Mutations in a minibinder against a DUF504 protein

The target was a DUF504 domain-containing protein from Flavobacteriales.

Target sequence: MDKLATPVLISKESVAGLRFPAEAISRSREEQKILMDKLKDATTLGNIEHNKCRIIFSDDEGLKMVETTIWATGEKNIVLKHGMTIPIHRIVDVNIYAG

Starting minibinder sequence: SLKKRLVELFNERADRIKKLVEESEKKAGTEEGKRLYEQYKPALEAMKEAKPSFESFVDALEDEGELKRLVKSFEANN

Co-folded model of the target and the binder:
Amino acid sequence: MDKLATPVLISKESVAGLRFPAEAISRSREEQKILMDKLKDATTLGNIEHNKCRIIFSDDEGLKMVETTIWATGEKNIVLKHGMTIPIHRIVDVNIYAG
Amino acid sequence: SLKKRLVELFNERADRIKKLVEESEKKAGTEEGKRLYEQYKPALEAMKEAKPSFESFVDALEDEGELKRLVKSFEANN
């Protein structure tokens, strides 16, 4: 059901006002590893190539998307440009903008 | 060194976030202080968690051209 929704594009400045459920998005161990590798790559490549990435996530209202630079990937949160965060357990996917 | 400069740039980002956490603590007991703390404390913790991996990545880089591009990119986005 949720897979039919189109992500709502929001500005990175709007991220600070969002609320996130404690429930993790369901994924296998393999899917989790792929996501973490993608986040690590997006952080590295975003810093090297000045490219934004597209982060797809689900807050308490549903599927959303933000386009920005990831400053850091921690154990539980990613840090966006200017210090906003998204909890990793709510991230659906990340795509590197190829320019 | 270029490696030292990269670590400094990462630390500067973390320090900016740390100052925001410190400002929130000066406003403890207010709604503004609570909002700032909830926003920036998780960011500071994530930066601390990422620091060792960033340092290891930087330490492993051997290509001077890649190091120069990374410093330039980091400075442009800092």
């Amino acid at each position: 059901m949720d897979k039919l929704a189109t992500p709502v594009l929001i500005s990175k400045e709007s991220v600070a006002g969002l609320r996130f459920p404690a429930e993790a998005i369901s994924r296998s161990r393999e899917e989790q590893k792929i996501l973490m590798d993608k986040l690590k790559d997006a952080t590295t490549l975003g810093n090297i190539e000045h490219n934004k990435c597209r982060i797809i996530f689900s807050d308490d209202e549903g599927l959303k998307m933000v386009e920005t630079t990831i400053w850091a990937t921690g154990e539980k949160n990613i840090v966006l440009k200017h210090g906003m965060t998204i909890p990793i357990h709510r991230i659906v996917d990340v795509n590197i903008y190829a320019g | 060194s270029l490696k030292k400069r990269l670590v400094e740039l990462f630390n500067e980002r973390a320090d900016r976030i740390k100052k925001l956490v410190e400002e929130s603590e000066k406003k403890a007991g207010t709604e503004e202080g609570k909002r700032l703390y909830e926003q920036y404390k998780p960011a500071l913790e994530a930066m601390k968690e990422a620091k060792p991996s960033f340092e290891s990545f930087v330490d492993a880089l051997e290509d001077e051209g890649e190091l120069k591009r990374l410093v330039k990119s980091f400075e442009a986005n800092n």

Every structure and every effect on binding described here was computed rather than measured, and is best read as a prediction model's plausible guess.

Trial 1 tested Glu49Ser. Think of it as a predicted downgrade to binding from the starting design, which served as the baseline. On the binder's second helix, Glu49 had rested against target Glu75 and hydrogen-bonded to its backbone, despite their like charges. Serine only grazed target Gly74 and Glu75. The lost contacts apparently mattered more than any relief from repulsion.

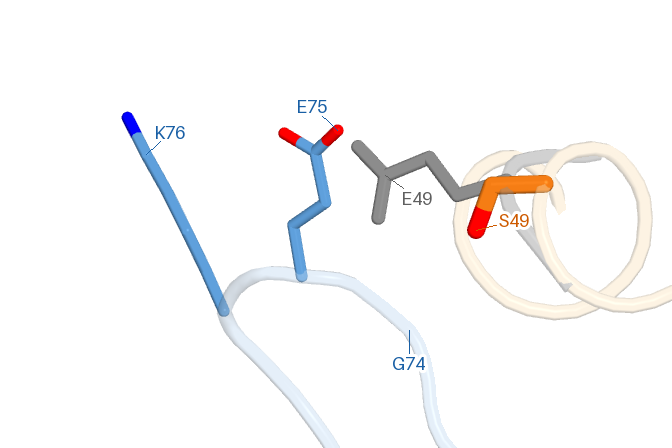
Glu49Ser beside target Gly74, Glu75 and Lys76, with the old side chain in gray, the new one in orange and target residues in blue. Each close-up shows one of several predicted models, with close polar atoms joined by dashes; the text follows the consensus of the predictions, so the two can differ.

Trial 2 made Arg13Leu + Ile17Glu, after which the predicted affinity was far lower. On the binder's first helix, Arg13 had hydrogen-bonded to target Asn47 and lain against Trp71, while binder Ile17 touched target Trp71 and Gly83. The variant could not be placed reliably on the target. Losing a hydrogen bond and putting a charge beside an aromatic ring could each have hurt, but the trial did not separate them.

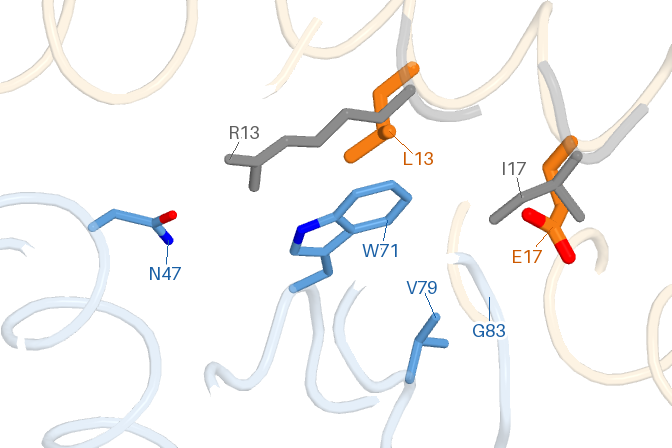
Arg13Leu + Ile17Glu laid onto the earlier design's pose, with target Asn47, Trp71, Val79 and Gly83.

What Arg13Met did to modelled binding in trial 3 was reduce it. Methionine kept the contact with target Trp71 but gave up the hydrogen bond to target Asn47, and the bond from binder Asn77 to target His50 also disappeared. A flexible nonpolar chain seemingly offered too little in exchange.

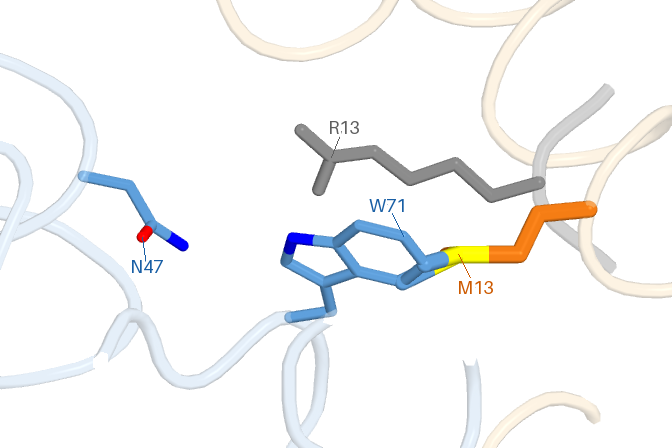
Arg13Met with target Asn47 and Trp71.

By the model's reckoning, the Ala50Leu variant of trial 4 was a far weaker binder than the baseline. Ala50, on the binder's second helix, had sat against target Ala72, and with leucine no dependable bound arrangement emerged. Contact between alanines implies a close approach, so there was probably no room for the larger side chain.

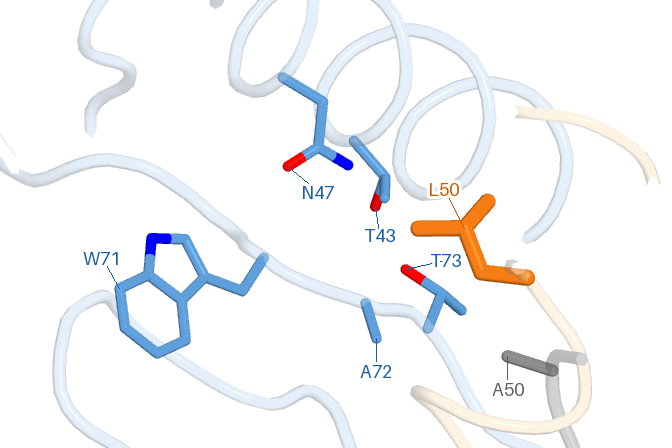
Ala50Leu with target Thr43, Asn47, Trp71, Ala72 and Thr73.

Trial 5 tested Tyr40Thr, best thought of as neutral for predicted binding. The tyrosine, on the binder's second helix, had leaned on target Gly83, whereas threonine made no lasting contact with the target. The ring therefore seemed to contribute little in this design. A tie did not displace the baseline, so Tyr40 stayed.

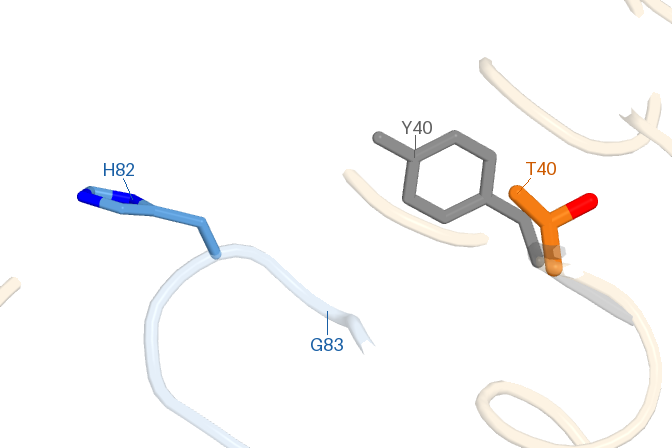
Tyr40Thr with target His82 and Gly83.

After Ala43Phe in trial 6, the computed affinity was far lower. The methyl group of Ala43, also on the binder's second helix, had fitted against target Val79. The variant had no trustworthy placement, most likely because an aromatic ring in so tight a space kept the helix from settling onto the target.

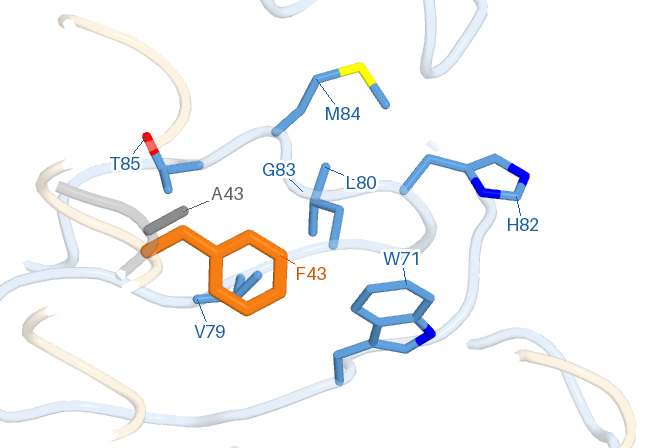
Ala43Phe laid onto the earlier design's pose, with target residues including Trp71, Val79, Gly83 and Met84.

Trial 7 combined Glu49Gly + Ala76Leu, and what the pair did to predicted binding was reduce it. Glycine lost the contacts with target Glu75. On the binder's third helix, Leu76 settled against target His50, which alanine had only brushed. The result agreed with the earlier loss from Glu49Ser, and glycine also tends to destabilize helices, but the leucine's own effect remained unknown.

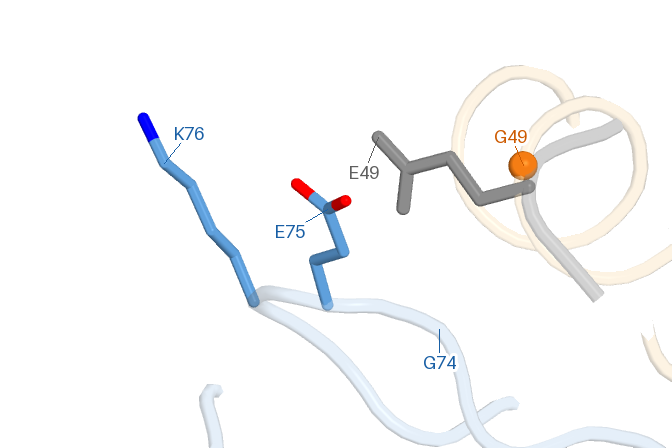
Glu49Gly with target Gly74, Glu75 and Lys76.

In trial 8, the model reckoned Arg13Val a weaker binder than the baseline. Valine still touched target Trp71 but could not hydrogen-bond to target Asn47. Binder Phe74 also lost contact with that asparagine, and binder Asn77 lost its bond to target His50. As with methionine, merely touching the tryptophan appeared insufficient to replace arginine.

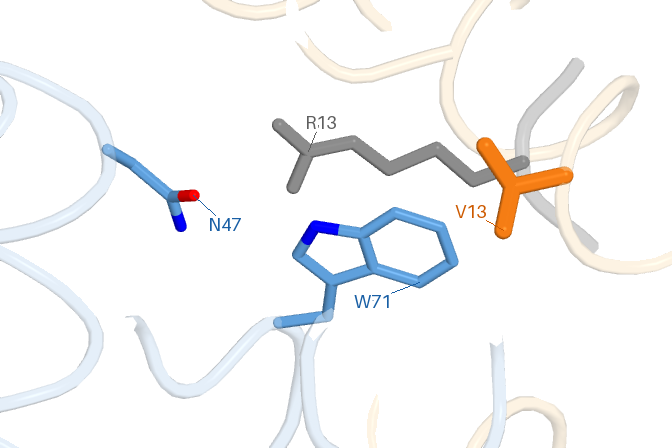
Arg13Val with target Asn47 and Trp71.

Trial 9 paired Arg13Leu + Met47Asn. Think of this as a large predicted downgrade. Binder Arg13 had engaged target Asn47 and Trp71, and Met47 on the binder's second helix had touched target Val79. No reliable complex emerged for the variant. A polar amide is plausibly a poor partner for valine, but Arg13Leu was never tested alone, so the loss could not be assigned to either mutation.

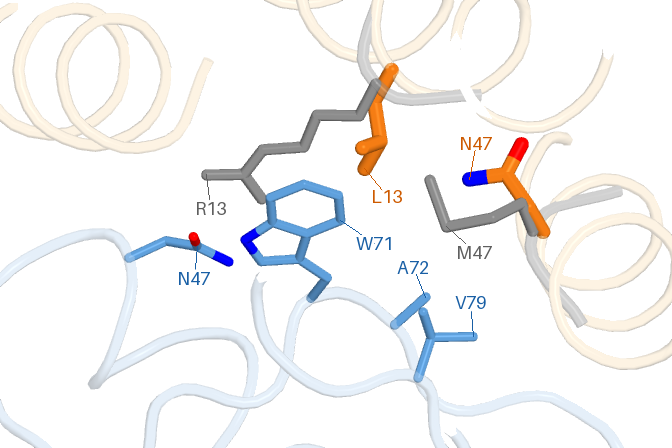
Arg13Leu + Met47Asn laid onto the earlier design's pose, with target Asn47, Trp71, Ala72 and Val79.

After Gln39Asn in trial 10, the predicted affinity was higher, and this variant became the baseline. Gln39, on the binder's second helix, had rested on target Ala16. Asparagine, the same amide on a shorter stem, made only glancing contact with target Ala16, Gly83 and Thr85. These light contacts did not explain the gain.

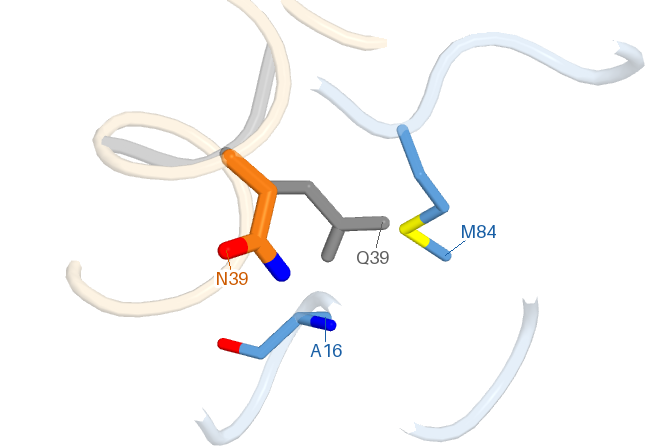
Gln39Asn with target Ala16 and Met84.

What Pro42Val + Ser73Phe did to modelled binding in trial 11 was improve it, and both mutations joined the baseline. On the binder's second helix, Val42 sat against target Asn77 and Thr85, which proline had scarcely reached. On the third, Ser73 had touched target Asn47, Ile48 and His50 and hydrogen-bonded to the Asn47 backbone; phenylalanine instead lay against target Ile48 and Glu49.

Elsewhere, binder Tyr40 gained contact with target Met84 and binder Arg69 formed a salt bridge with target Glu49, while binder Asn77 lost a hydrogen bond to target Lys81. Added nonpolar contact and the removal of a proline from a helix were both plausible benefits, but neither mutation was isolated.

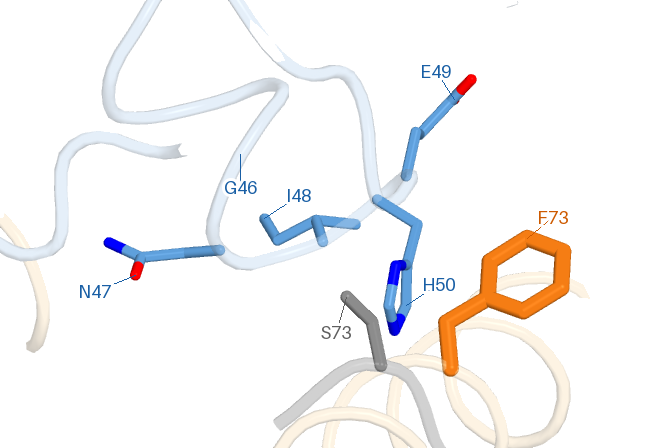
Ser73Phe with target Gly46, Asn47, Ile48, Glu49 and His50.

Trial 12 tested Ala43Leu, by the model's reckoning a far weaker binder than the baseline. Where binder Ala43 had met target Val79, leucine left no credible bound arrangement. An aliphatic side chain had now fared like the aromatic one, which pointed to size as the problem.

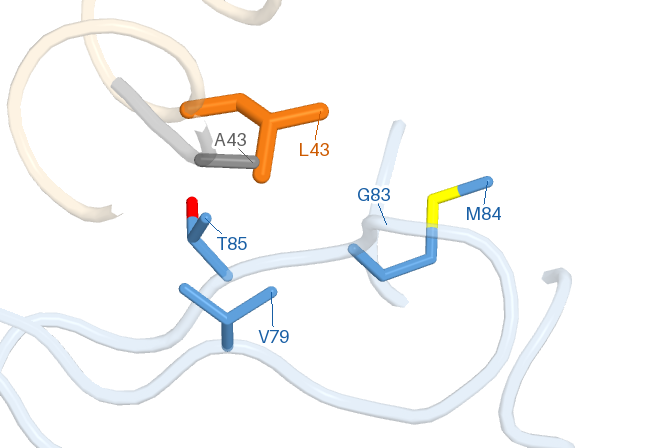
Ala43Leu with target Val79, Gly83, Met84 and Thr85.

Think of Ile17Lys, in trial 13, as a downgrade to expected binding. Binder Ile17 had touched target Trp71 and Gly83, and lysine kept only the glycine contact. The salt bridge from binder Arg69 to target Glu49 was lost too. A branched hydrocarbon probably suited the surface near the tryptophan better than a flexible, charged chain did.

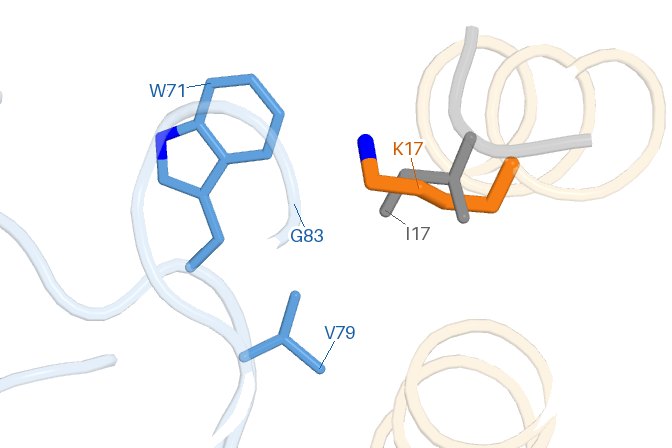
Ile17Lys with target Trp71, Val79 and Gly83.

After Phe73Pro in trial 14, the predicted affinity was about the same, and the baseline kept Phe73. The ring had lain against target Ile48 and Glu49, whereas proline only skimmed target Ile48 and His50. This suggested that the ring's contacts were dispensable in that baseline, a further reason not to credit it alone for trial 11.

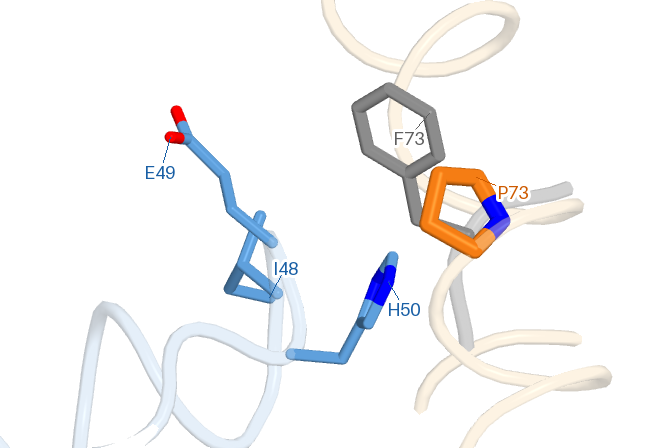
Phe73Pro with target Ile48, Glu49 and His50.

Trial 15 made Arg13Ala + Arg69Lys, and its effect on computed binding was to reduce it greatly. Binder Ala13 still touched target Trp71 but had no bond to target Asn47. On the binder's third helix, Lys69 traded the salt bridge with target Glu49 for contact with target Ile48 and a backbone hydrogen bond to target His50. Among other shifts, binder Ile17 left target Trp71, and binder Arg35 approached the like-charged target Arg19. Earlier trials made the small residue at position 13 a suspect, though the lysine may have contributed.

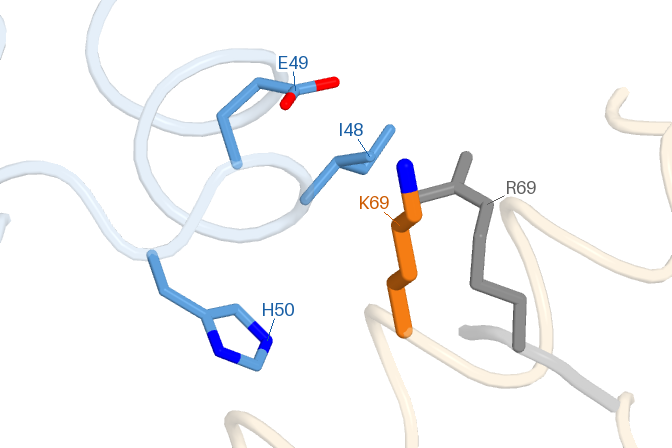
Arg69Lys with target Ile48, Glu49 and His50.

In trial 16, the model reckoned Leu70Pro about as good a binder as the baseline, and it was not carried forward. Leu70, on the binder's third helix, had touched target Ile48, while proline had no stable contact. The binder shifted, bringing its Leu6 onto that isoleucine as its Phe73 left it and its Arg69 lost the salt bridge. The new contact may have offset the losses, so the tie did not show that Leu70 was idle.

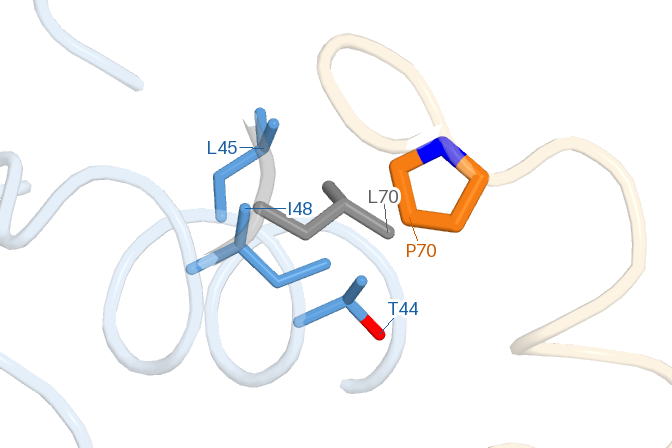
Leu70Pro, with the old binder laid onto the new pose beside target Thr44, Leu45 and Ile48.

Trial 17 tested Arg13Phe. Think of it as a predicted upgrade, and it entered the baseline. Phenylalanine gave up the hydrogen bond to target Asn47 but kept target Trp71 and also reached Val79 and Lys81. A broad, rigid ring apparently covered this patch as methionine and valine had not.

The surrounding contacts changed too. Binder Leu61 and Glu66 met target Ile48 as binder Phe73 left it, binder Ile17 and Met47 lost target Trp71 and Val79 respectively, and binder Arg35 came near target Arg19. Part of the gain may have come from this rearrangement.

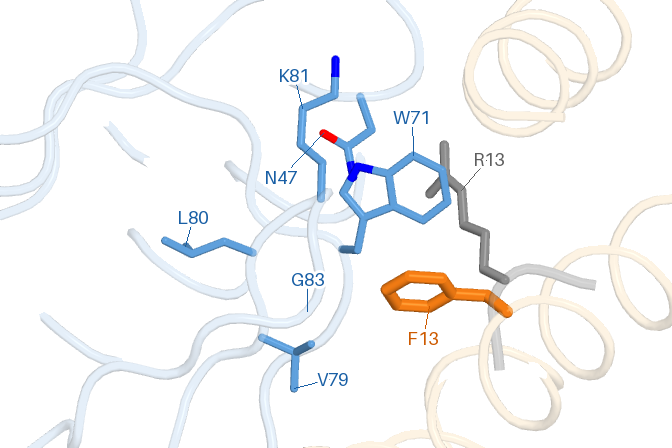
Arg13Phe with target Asn47, Trp71, Val79, Leu80, Lys81 and Gly83.

After Phe13Met + Arg69Ile in trial 18, the predicted affinity was far lower. Binder Met13 kept target Trp71 but lost Val79 and Lys81. Binder Ile69 touched only target His50, without arginine's salt bridge, backbone hydrogen bond or contact with target Ile48. Binder Phe73 and Phe74 both came away from target Trp71, although binder Met47 regained target Val79. Thinner aromatic cover around the tryptophan was a plausible cause, but the two mutations' shares were unresolved.

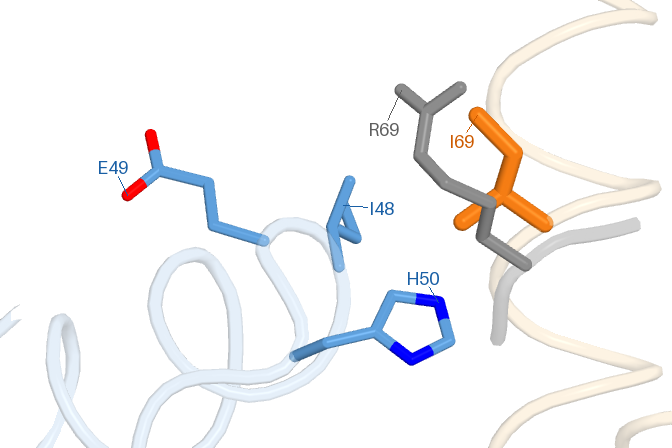
Arg69Ile with target Ile48, Glu49 and His50.

The best design overall was that of trial 17, carrying Arg13Phe + Gln39Asn + Pro42Val + Ser73Phe. It was predicted to bind far better than the starting design, and its interface was modelled with confidence.

Final sequence: SLKKRLVELFNEFADRIKKLVEESEKKAGTEEGKRLYENYKVALEAMKEAKPSFESFVDALEDEGELKRLVKFFEANN

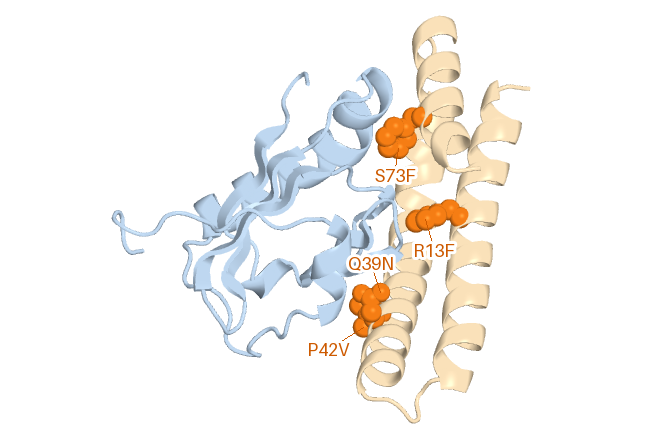
The whole final complex, with the target in pale blue, the binder in pale orange and side chains that differ from the start as orange spheres.

The predictions favored a binder that covered target Trp71 and Val79 with nonpolar side chains of suitable size. At binder position 13, phenylalanine did best, followed by the hydrogen-bonding arginine, with methionine and valine behind. In the final complex, binder Phe73, Phe74 and Asn77 also gathered around the tryptophan, while binder Phe57, Leu61, Glu66, Arg69 and Leu70 lay against target Ile48. Binder Arg69 also paired with target Glu49, although its worth was never tested alone.

Along the binder's second helix, the predictions favored alanine at positions 43 and 50, and a glutamate at 49 that reached the backbone of target Glu75. They preferred asparagine at 39, which in the final complex hydrogen-bonded to target Gly83 and Thr85. Binder Val42, against target Asn77 and Thr85, was favored jointly with binder Phe73. Binder positions 40, 70 and 73 each tolerated a replacement without gain. The changes to avoid, by these predictions, were lysine at binder position 17, a short side chain at 49, a nonpolar residue at 13 that reached only the tryptophan, and especially bulk at 43 or 50.